# Substitutions in a minibinder against a HIT domain-containing protein

The target is a HIT domain-containing protein from Verrucomicrobiota.

Target sequence: MTPVGAEPIAKRNIFVNAHFRIEPCASCPIPGYLIVSPRVPVSSLAELSPDAQSALGATLVAATRAIEAVVHPQRVYCALFAEETRSVHFHLFPRSEWLLFSYSRAHPEDTEISGPRLMDWARRTFRKPITGMHSDETFEKIRTRLTSSMIAG

Starting minibinder: MKKKGYELEGKGEMKSEDPKEKLFAYLFENKKGEFILIVVSEIKGKRKILMERKVTERAHRILMQFAESGYQLSLEDVKIFLKKYNK

The two are predicted to dock like this:
């Protein structure tokens, strides 16, 4: 018998509460990019249980605060994309100054960097860890802050 | 790489157009909260300092983000970055 679930949750999730799990974005592992997912999968935001609905805002705010405290981005984007076959999940994307500078060098003609263009570019550009990237330390710091915040609060 | 009176806070590999050259950025802070960036070229084990600049706390913080991300800046990128952010 293979121990099911003993490894995936512990390795992927940096935080879990009663209704949501928080994990690094696997498809774009830049420092501080988090995914927040309902523990009970739903295909539409409208399908969240009343208890999950009540917990959503606090969960998103706590994750946002942890990103800000560790990564210091100009802001954190929060986005939900509609995809036909995928469960609902929220992107918490850090608009970091290193990323903005990198974008401006790649696209000097784009003088007003829109959030959607930056996010799309970042997700296409950083699809796997760059050699020398130290995202693991950033995510551990975020995990520690989330754990401390929930215990205290 | 050492700098008297400073602690090394970060190191990042930089992008070089010369395949024989390795470029590194070293980010230092002293006890007074002053910051220095040193860019070093290495060719066949010989090291040469290409840049040594005082940087603001803001510039240091963003350069540390580059080191943490692993995104490699060229020397030209660093010069442009400093003109814009070292204020």

All structures and effects on binding described here are computed predictions, not measurements.

## S69N + D77F

Problem. In the starting binder, our first reference, S69 rests against target W98 and D77 forms a salt bridge with target R105. Does S69N + D77F make it a weaker binder?

Solution. Yes, much weaker in the prediction. The mutant cannot be placed reliably on the target. Phenylalanine cannot pair with arginine's charge as aspartate does, and asparagine may crowd the serine's site.

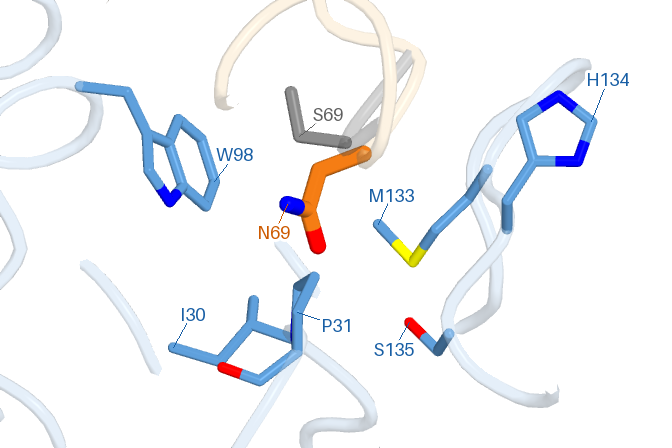
S69N overlaid on the reference pose, with the old side chain gray, the new one orange, and target I30, P31, W98 and H134 blue. Dashes in these pictures mark polar contacts in a single prediction; the discussion ignores those that don't recur across predictions.

## E76V + Y85D

Problem. On the binder's second helix, E76 grazes target R105 and Y85 lies against target F101. With E76V + Y85D, would binding get stronger?

Solution. No, it is predicted to weaken sharply, and no dependable pose emerges. A likely cost is replacing an aromatic ring with a short, charged group beside a hydrophobic target residue.

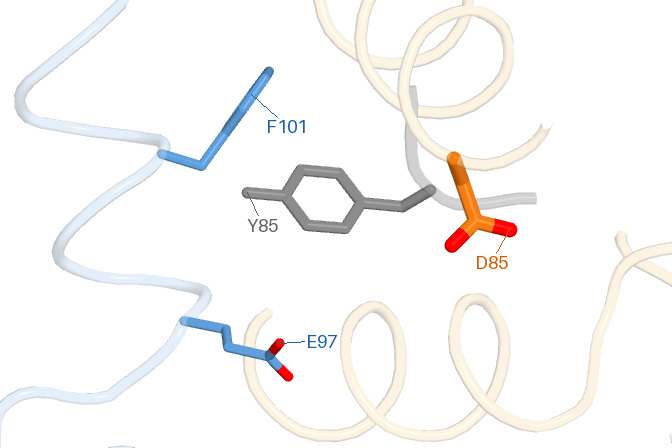
Y85D with target E97 and F101.

## E76L + D77V

Problem. Binder E76 and D77 both reach target R105, the first marginally and the second through a salt bridge. Would E76L + D77V make binding worse or better?

Solution. Worse, the computation suggests. The mutant's placement is uncertain, but two hydrophobic side chains presumably leave the arginine without a charge partner.

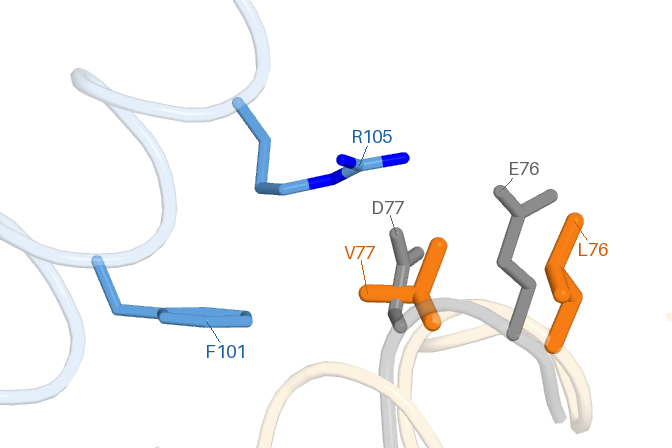
E76L and D77V with target F101 and R105.

## F66V + E68Y

Problem. On the binder's first helix, F66 contacts target W98 and F101, while E68 shares a backbone-to-backbone hydrogen bond with target H134. Does F66V + E68Y weaken binding?

Solution. Predicted binding is in fact stronger, and this mutant becomes the reference. V66 keeps target W98, and Y68 only brushes target I130. Binder Y71 shifts from target W98 to W121, and binder D77 settles against target R105. A smaller residue at 66 may let the binder seat differently, though neither substitution is tested alone.

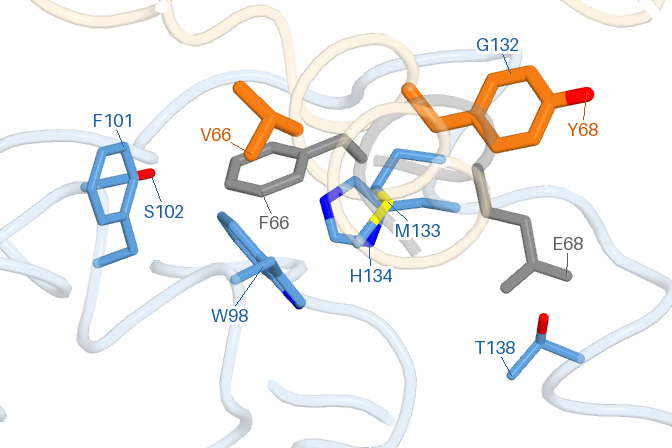
F66V and E68Y with target W98, F101, S102 and H134.

## Y68E + F81L

Problem. Binder Y68 now skims target I130, and binder F81 leans on target F101. If the binder carried Y68E + F81L, would it bind more strongly?

Solution. Yes, modelled binding strengthens, and both substitutions carry forward. The restored E68 contacts target H134, L81 keeps target F101, and binder I80 gains target R105. Leucine may fit beside the target's ring more easily than phenylalanine does. The gain over the start now rests on F66V + F81L alone.

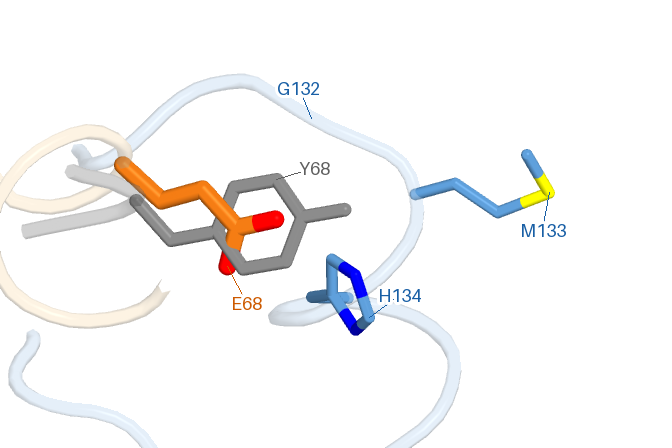
Y68E with target G132, M133 and H134.

## E68R + L81W

Problem. Binder E68 sits against target H134, and binder L81 against target F101. Is E68R + L81W a change for the worse or the better?

Solution. Far worse, by prediction, with no trustworthy pose. Tryptophan may be too bulky for the leucine's space, and the charge reversal at 68 could also contribute.

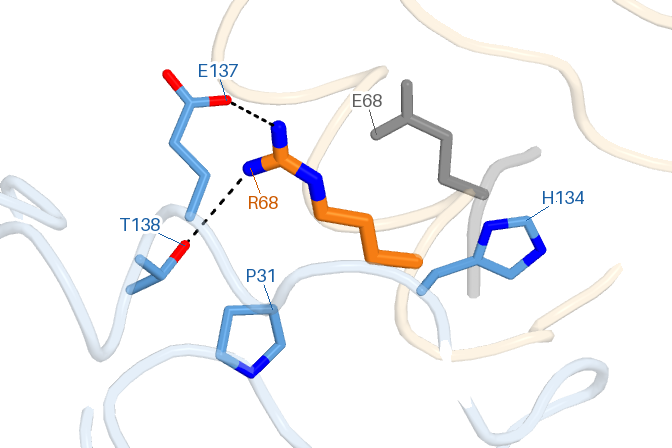
E68R with target P31, H134, E137 and T138.

## I80W + Y85W

Problem. Binder I80 touches target F101 and R105, and binder Y85 shares that phenylalanine. Might I80W + Y85W give a weaker binder?

Solution. Yes, expected binding falls steeply. No convincing complex forms, perhaps because two large indole rings cannot fit around target F101.

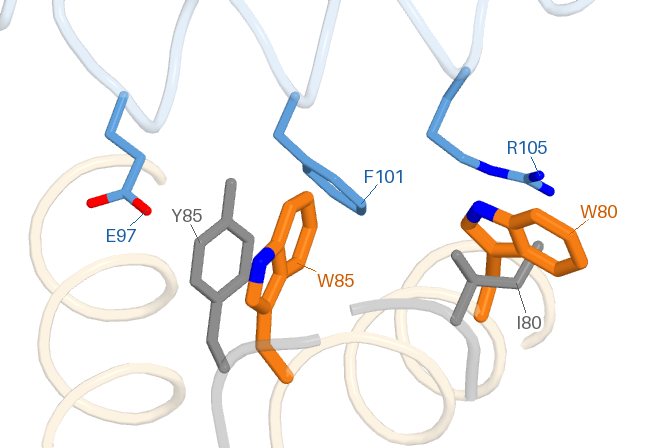
I80W and Y85W with target E97, F101 and R105.

## S69D + Y71F

Problem. Binder S69 meets target W98, while Y71, in the binder's loop, nestles among target S102, W121, T125 and F126. Would S69D + Y71F strengthen binding?

Solution. No, computed binding weakens greatly, and the pose is unresolved. Burying a carboxylate beside tryptophan is probably costly; losing the tyrosine hydroxyl may matter too.

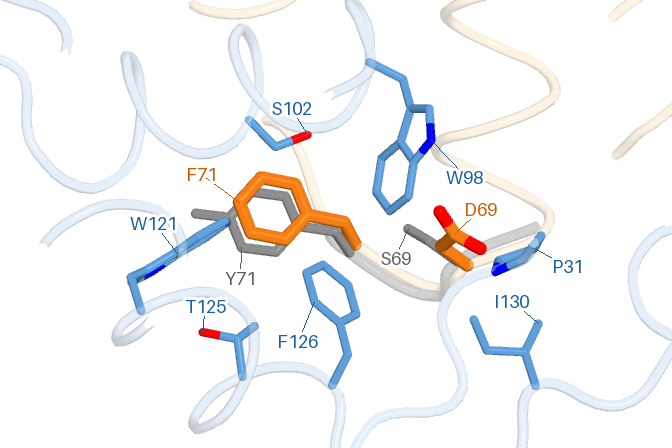
S69D and Y71F overlaid on the reference pose, with target W98, S102, W121, T125 and F126.

## R58K + E68Y

Problem. Binder R58 makes a salt bridge with target E97, and binder E68 contacts target H134. Would R58K + E68Y leave binding worse or better?

Solution. Better, as modelled, making this the new reference. K58 preserves the salt bridge, Y68 lies against target H134, and binder Y85 now reaches target E97. Improved mutants have swapped position 68 in both directions, so tyrosine's own contribution is unclear.

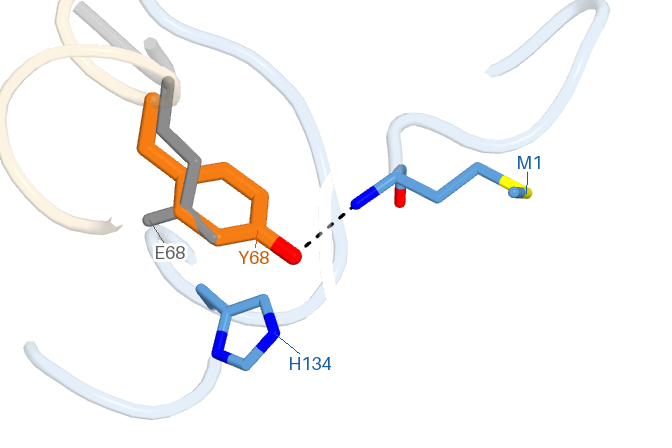
E68Y with target M1 and H134.

## S69M + Y71M

Problem. Binder S69 now touches target W98 and F126, and binder Y71 still meets target S102, W121, T125 and F126. Does S69M + Y71M make the binder weaker?

Solution. Yes, far weaker in the calculation. M69 reaches target I30, P31, W98 and I130. M71 contacts target W98, S102 and F126 but misses W121 and T125, and binder I80 leaves target F101. The new contacts seem to come at the price of displacing the binder.

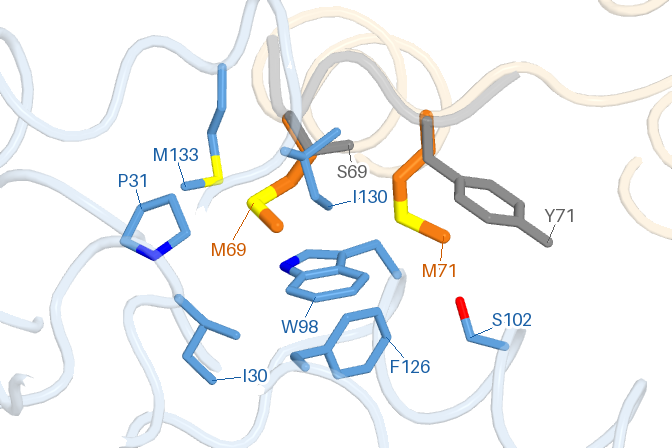
S69M and Y71M, with the reference binder overlaid on the new pose, near target I30, P31, W98, S102 and F126.

## Q65E + I80L

Problem. Binder Q65 rests on target W98, and binder I80 on target F101 and R105. With Q65E + I80L, would binding grow stronger?

Solution. No, predicted binding stays about the same, and the reference is kept. E65 retains target W98 and adds packing and a hydrogen bond with target H134, while L80 holds target R105 but loses F101. The gain and loss may cancel.

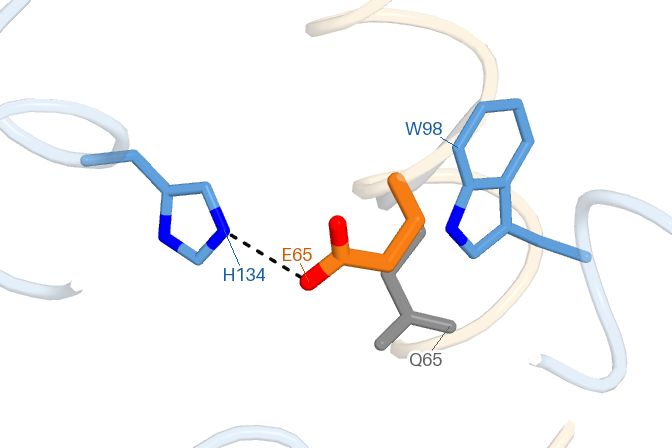
Q65E with target W98 and H134.

## K58G + Y71R

Problem. Binder K58 pairs with target E97, and binder Y71 sits among target S102, W121, T125 and F126. Would K58G + Y71R bind worse or better?

Solution. Much worse, the prediction says. G58 makes no lasting contact. R71 hydrogen-bonds to the backbone of target R105, but brings like charges together. Binder Y68 trades target H134 for G132, and target F101 gains binder V66 but loses binder L73. The missing salt bridge and vacated tyrosine site plausibly both hurt.

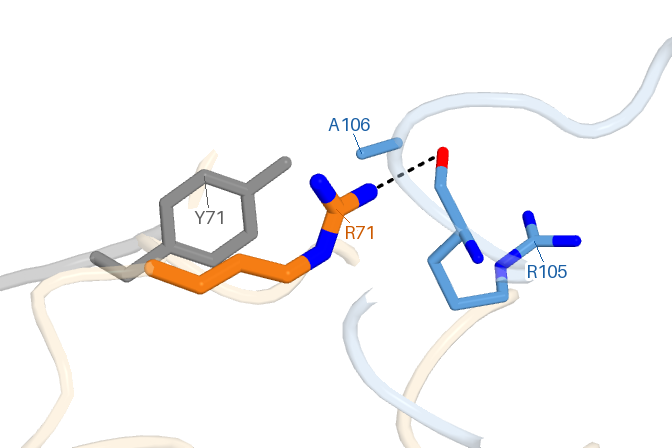
Y71R, with the reference binder overlaid on the new pose, near target R105 and A106.

## D77E + L81Y

Problem. Binder D77 lies against target R105 in a salt bridge, and binder L81 touches target F101. Is the binder weaker with D77E + L81Y?

Solution. Yes, by a large predicted margin, and its position cannot be established. Glutamate keeps the charge but may overshoot, while tyrosine fits the suspicion that position 81 accommodates large rings poorly.

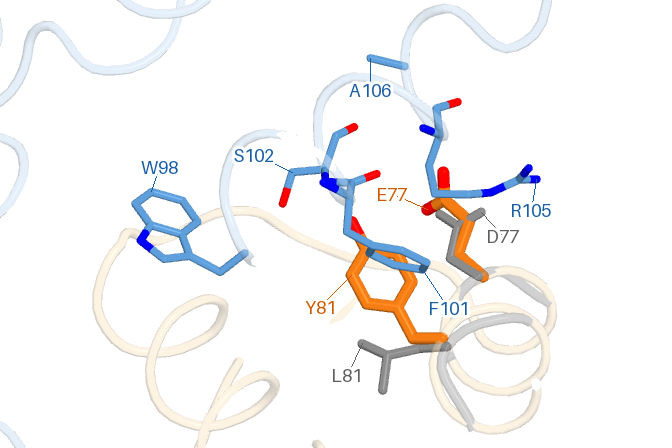
D77E and L81Y overlaid on the reference pose, with target W98, F101 and R105.

## T56V + V66I

Problem. Binder loop residue T56 has no stable contact with the target, while binder V66 touches target W98. Would T56V + V66I tighten binding?

Solution. Yes, binding is expected to strengthen, and this becomes the reference. V56 still makes no persistent contact, and I66 keeps target W98. Isoleucine may fill the space more fully, but the unchanged contacts do not explain the gain.

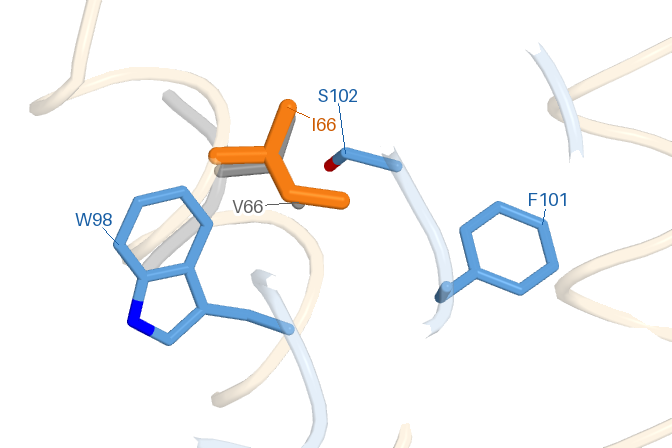
V66I with target W98, F101 and S102.

## S69Y + Y85K

Problem. Binder S69 adjoins target W98 and F126. Binder Y85 packs against target E97 and F101, hydrogen-bonding to the glutamate. Does S69Y + Y85K make binding worse or better?

Solution. Far worse, as computed. Y69 contacts target P31, W98 and I130, while K85 finds no steady partner despite its positive charge. Binder K84 replaces binder I80 against target F101. Added contacts from binder K58 to target E97 and binder Y68 to the target H134 backbone apparently cannot offset crowding at 69 or the lost ring at 85.

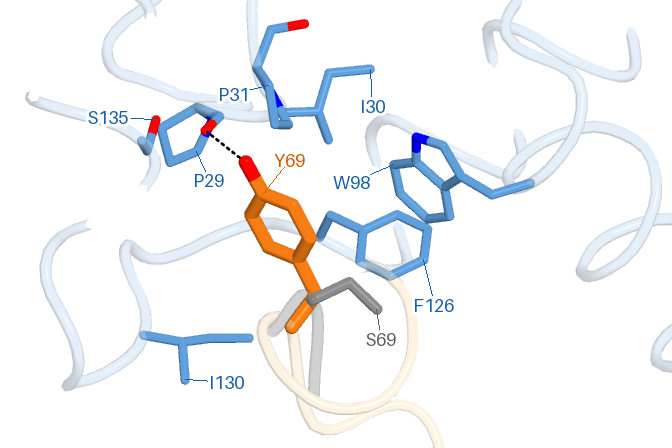
S69Y with target P31, W98, F126 and I130.

## I66G + L81A

Problem. Binder I66 and L81 lie against target W98 and F101, respectively. Would I66G + L81A weaken the binder?

Solution. Yes, modelled binding drops severely. G66 scarcely reaches target W98, though A81 still meets target F101. Binder Y85 loses target E97, while binder R61 gains target H72 and binder Q65 hydrogen-bonds to the target V71 backbone. Both substitutions probably remove useful hydrophobic bulk, and glycine may also loosen the helix.

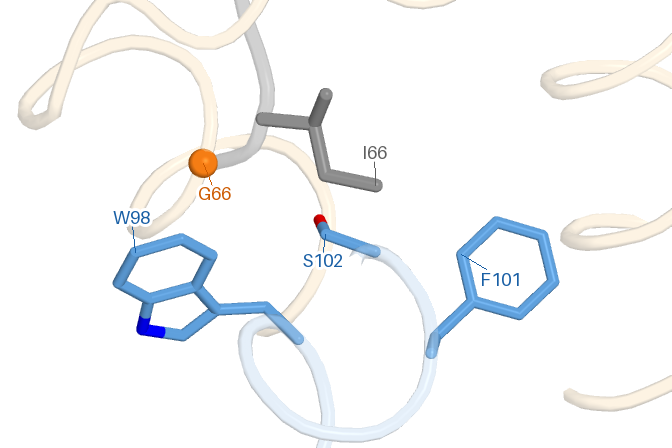
I66G with target W98, F101 and S102.

## L73F + L81A

Problem. Binder L73, in the loop, and binder L81 both contact target F101. With L73F + L81A, would binding get stronger?

Solution. No, it is predicted to weaken instead. Both new residues keep target F101, F73 adds target S102, and binder K84 also reaches target F101. The contacts do not explain the decline, though alanine may underfill the leucine's space.

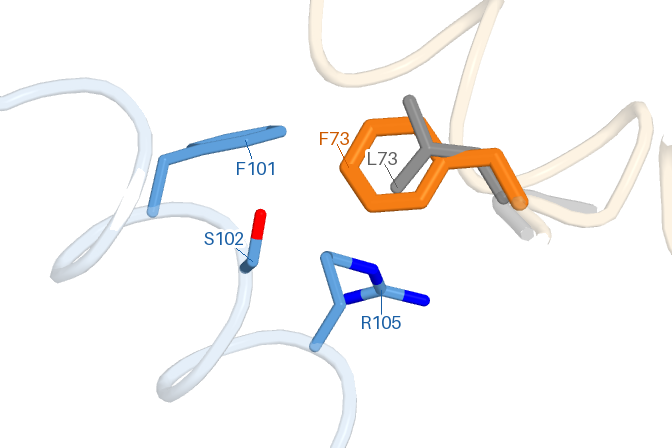
L73F with target F101, S102 and R105.

## What the predictions favor

The best design is the reference reached with T56V + V66I. It carries T56V + R58K + F66I + E68Y + F81L relative to the start and is predicted to bind far better, with a confidently modelled interface.

Final sequence: MKKKGYELEGKGEMKSEDPKEKLFAYLFENKKGEFILIVVSEIKGKRKILMERKVVEKAHRILMQIAYSGYQLSLEDVKILLKKYNK

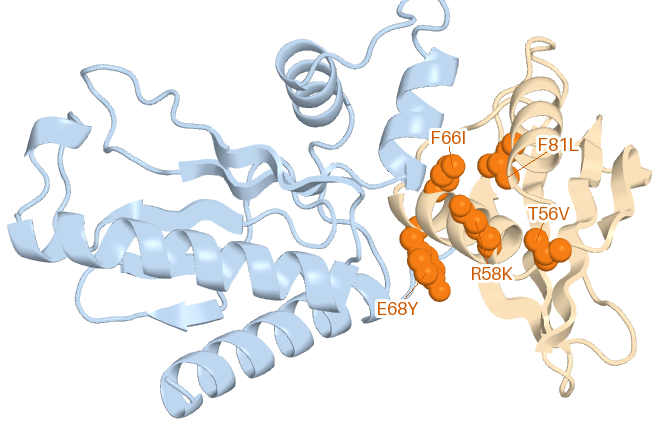
The final complex, with the target pale blue, the binder pale orange and side chains that differ from the start as orange spheres.

The predictions favor a binder that covers target W98 and F101 with closely fitting side chains. Binder I62, Q65, I66 and a small S69 surround the tryptophan, while binder L73, I80, L81 and Y85 surround the phenylalanine. Medium aliphatic residues appear to suit binder positions 66 and 81. Tyrosine is favored at binder 71, against target S102, W121, T125 and F126, and at binder 85, where it also hydrogen-bonds to target E97.

Complementary charges flank this core: a positive residue at binder 58 for target E97, and aspartate at binder 77 for target R105. Binder 68, beside target H134, accepts tyrosine or glutamate.

The predictions disfavor mutants that enlarge binder 69, put large rings at 80 or 81, strip 66 or 81 down to glycine or alanine, replace Y71 or Y85, or remove either salt bridge. Because the substitutions come in pairs, each single-position preference remains an inference.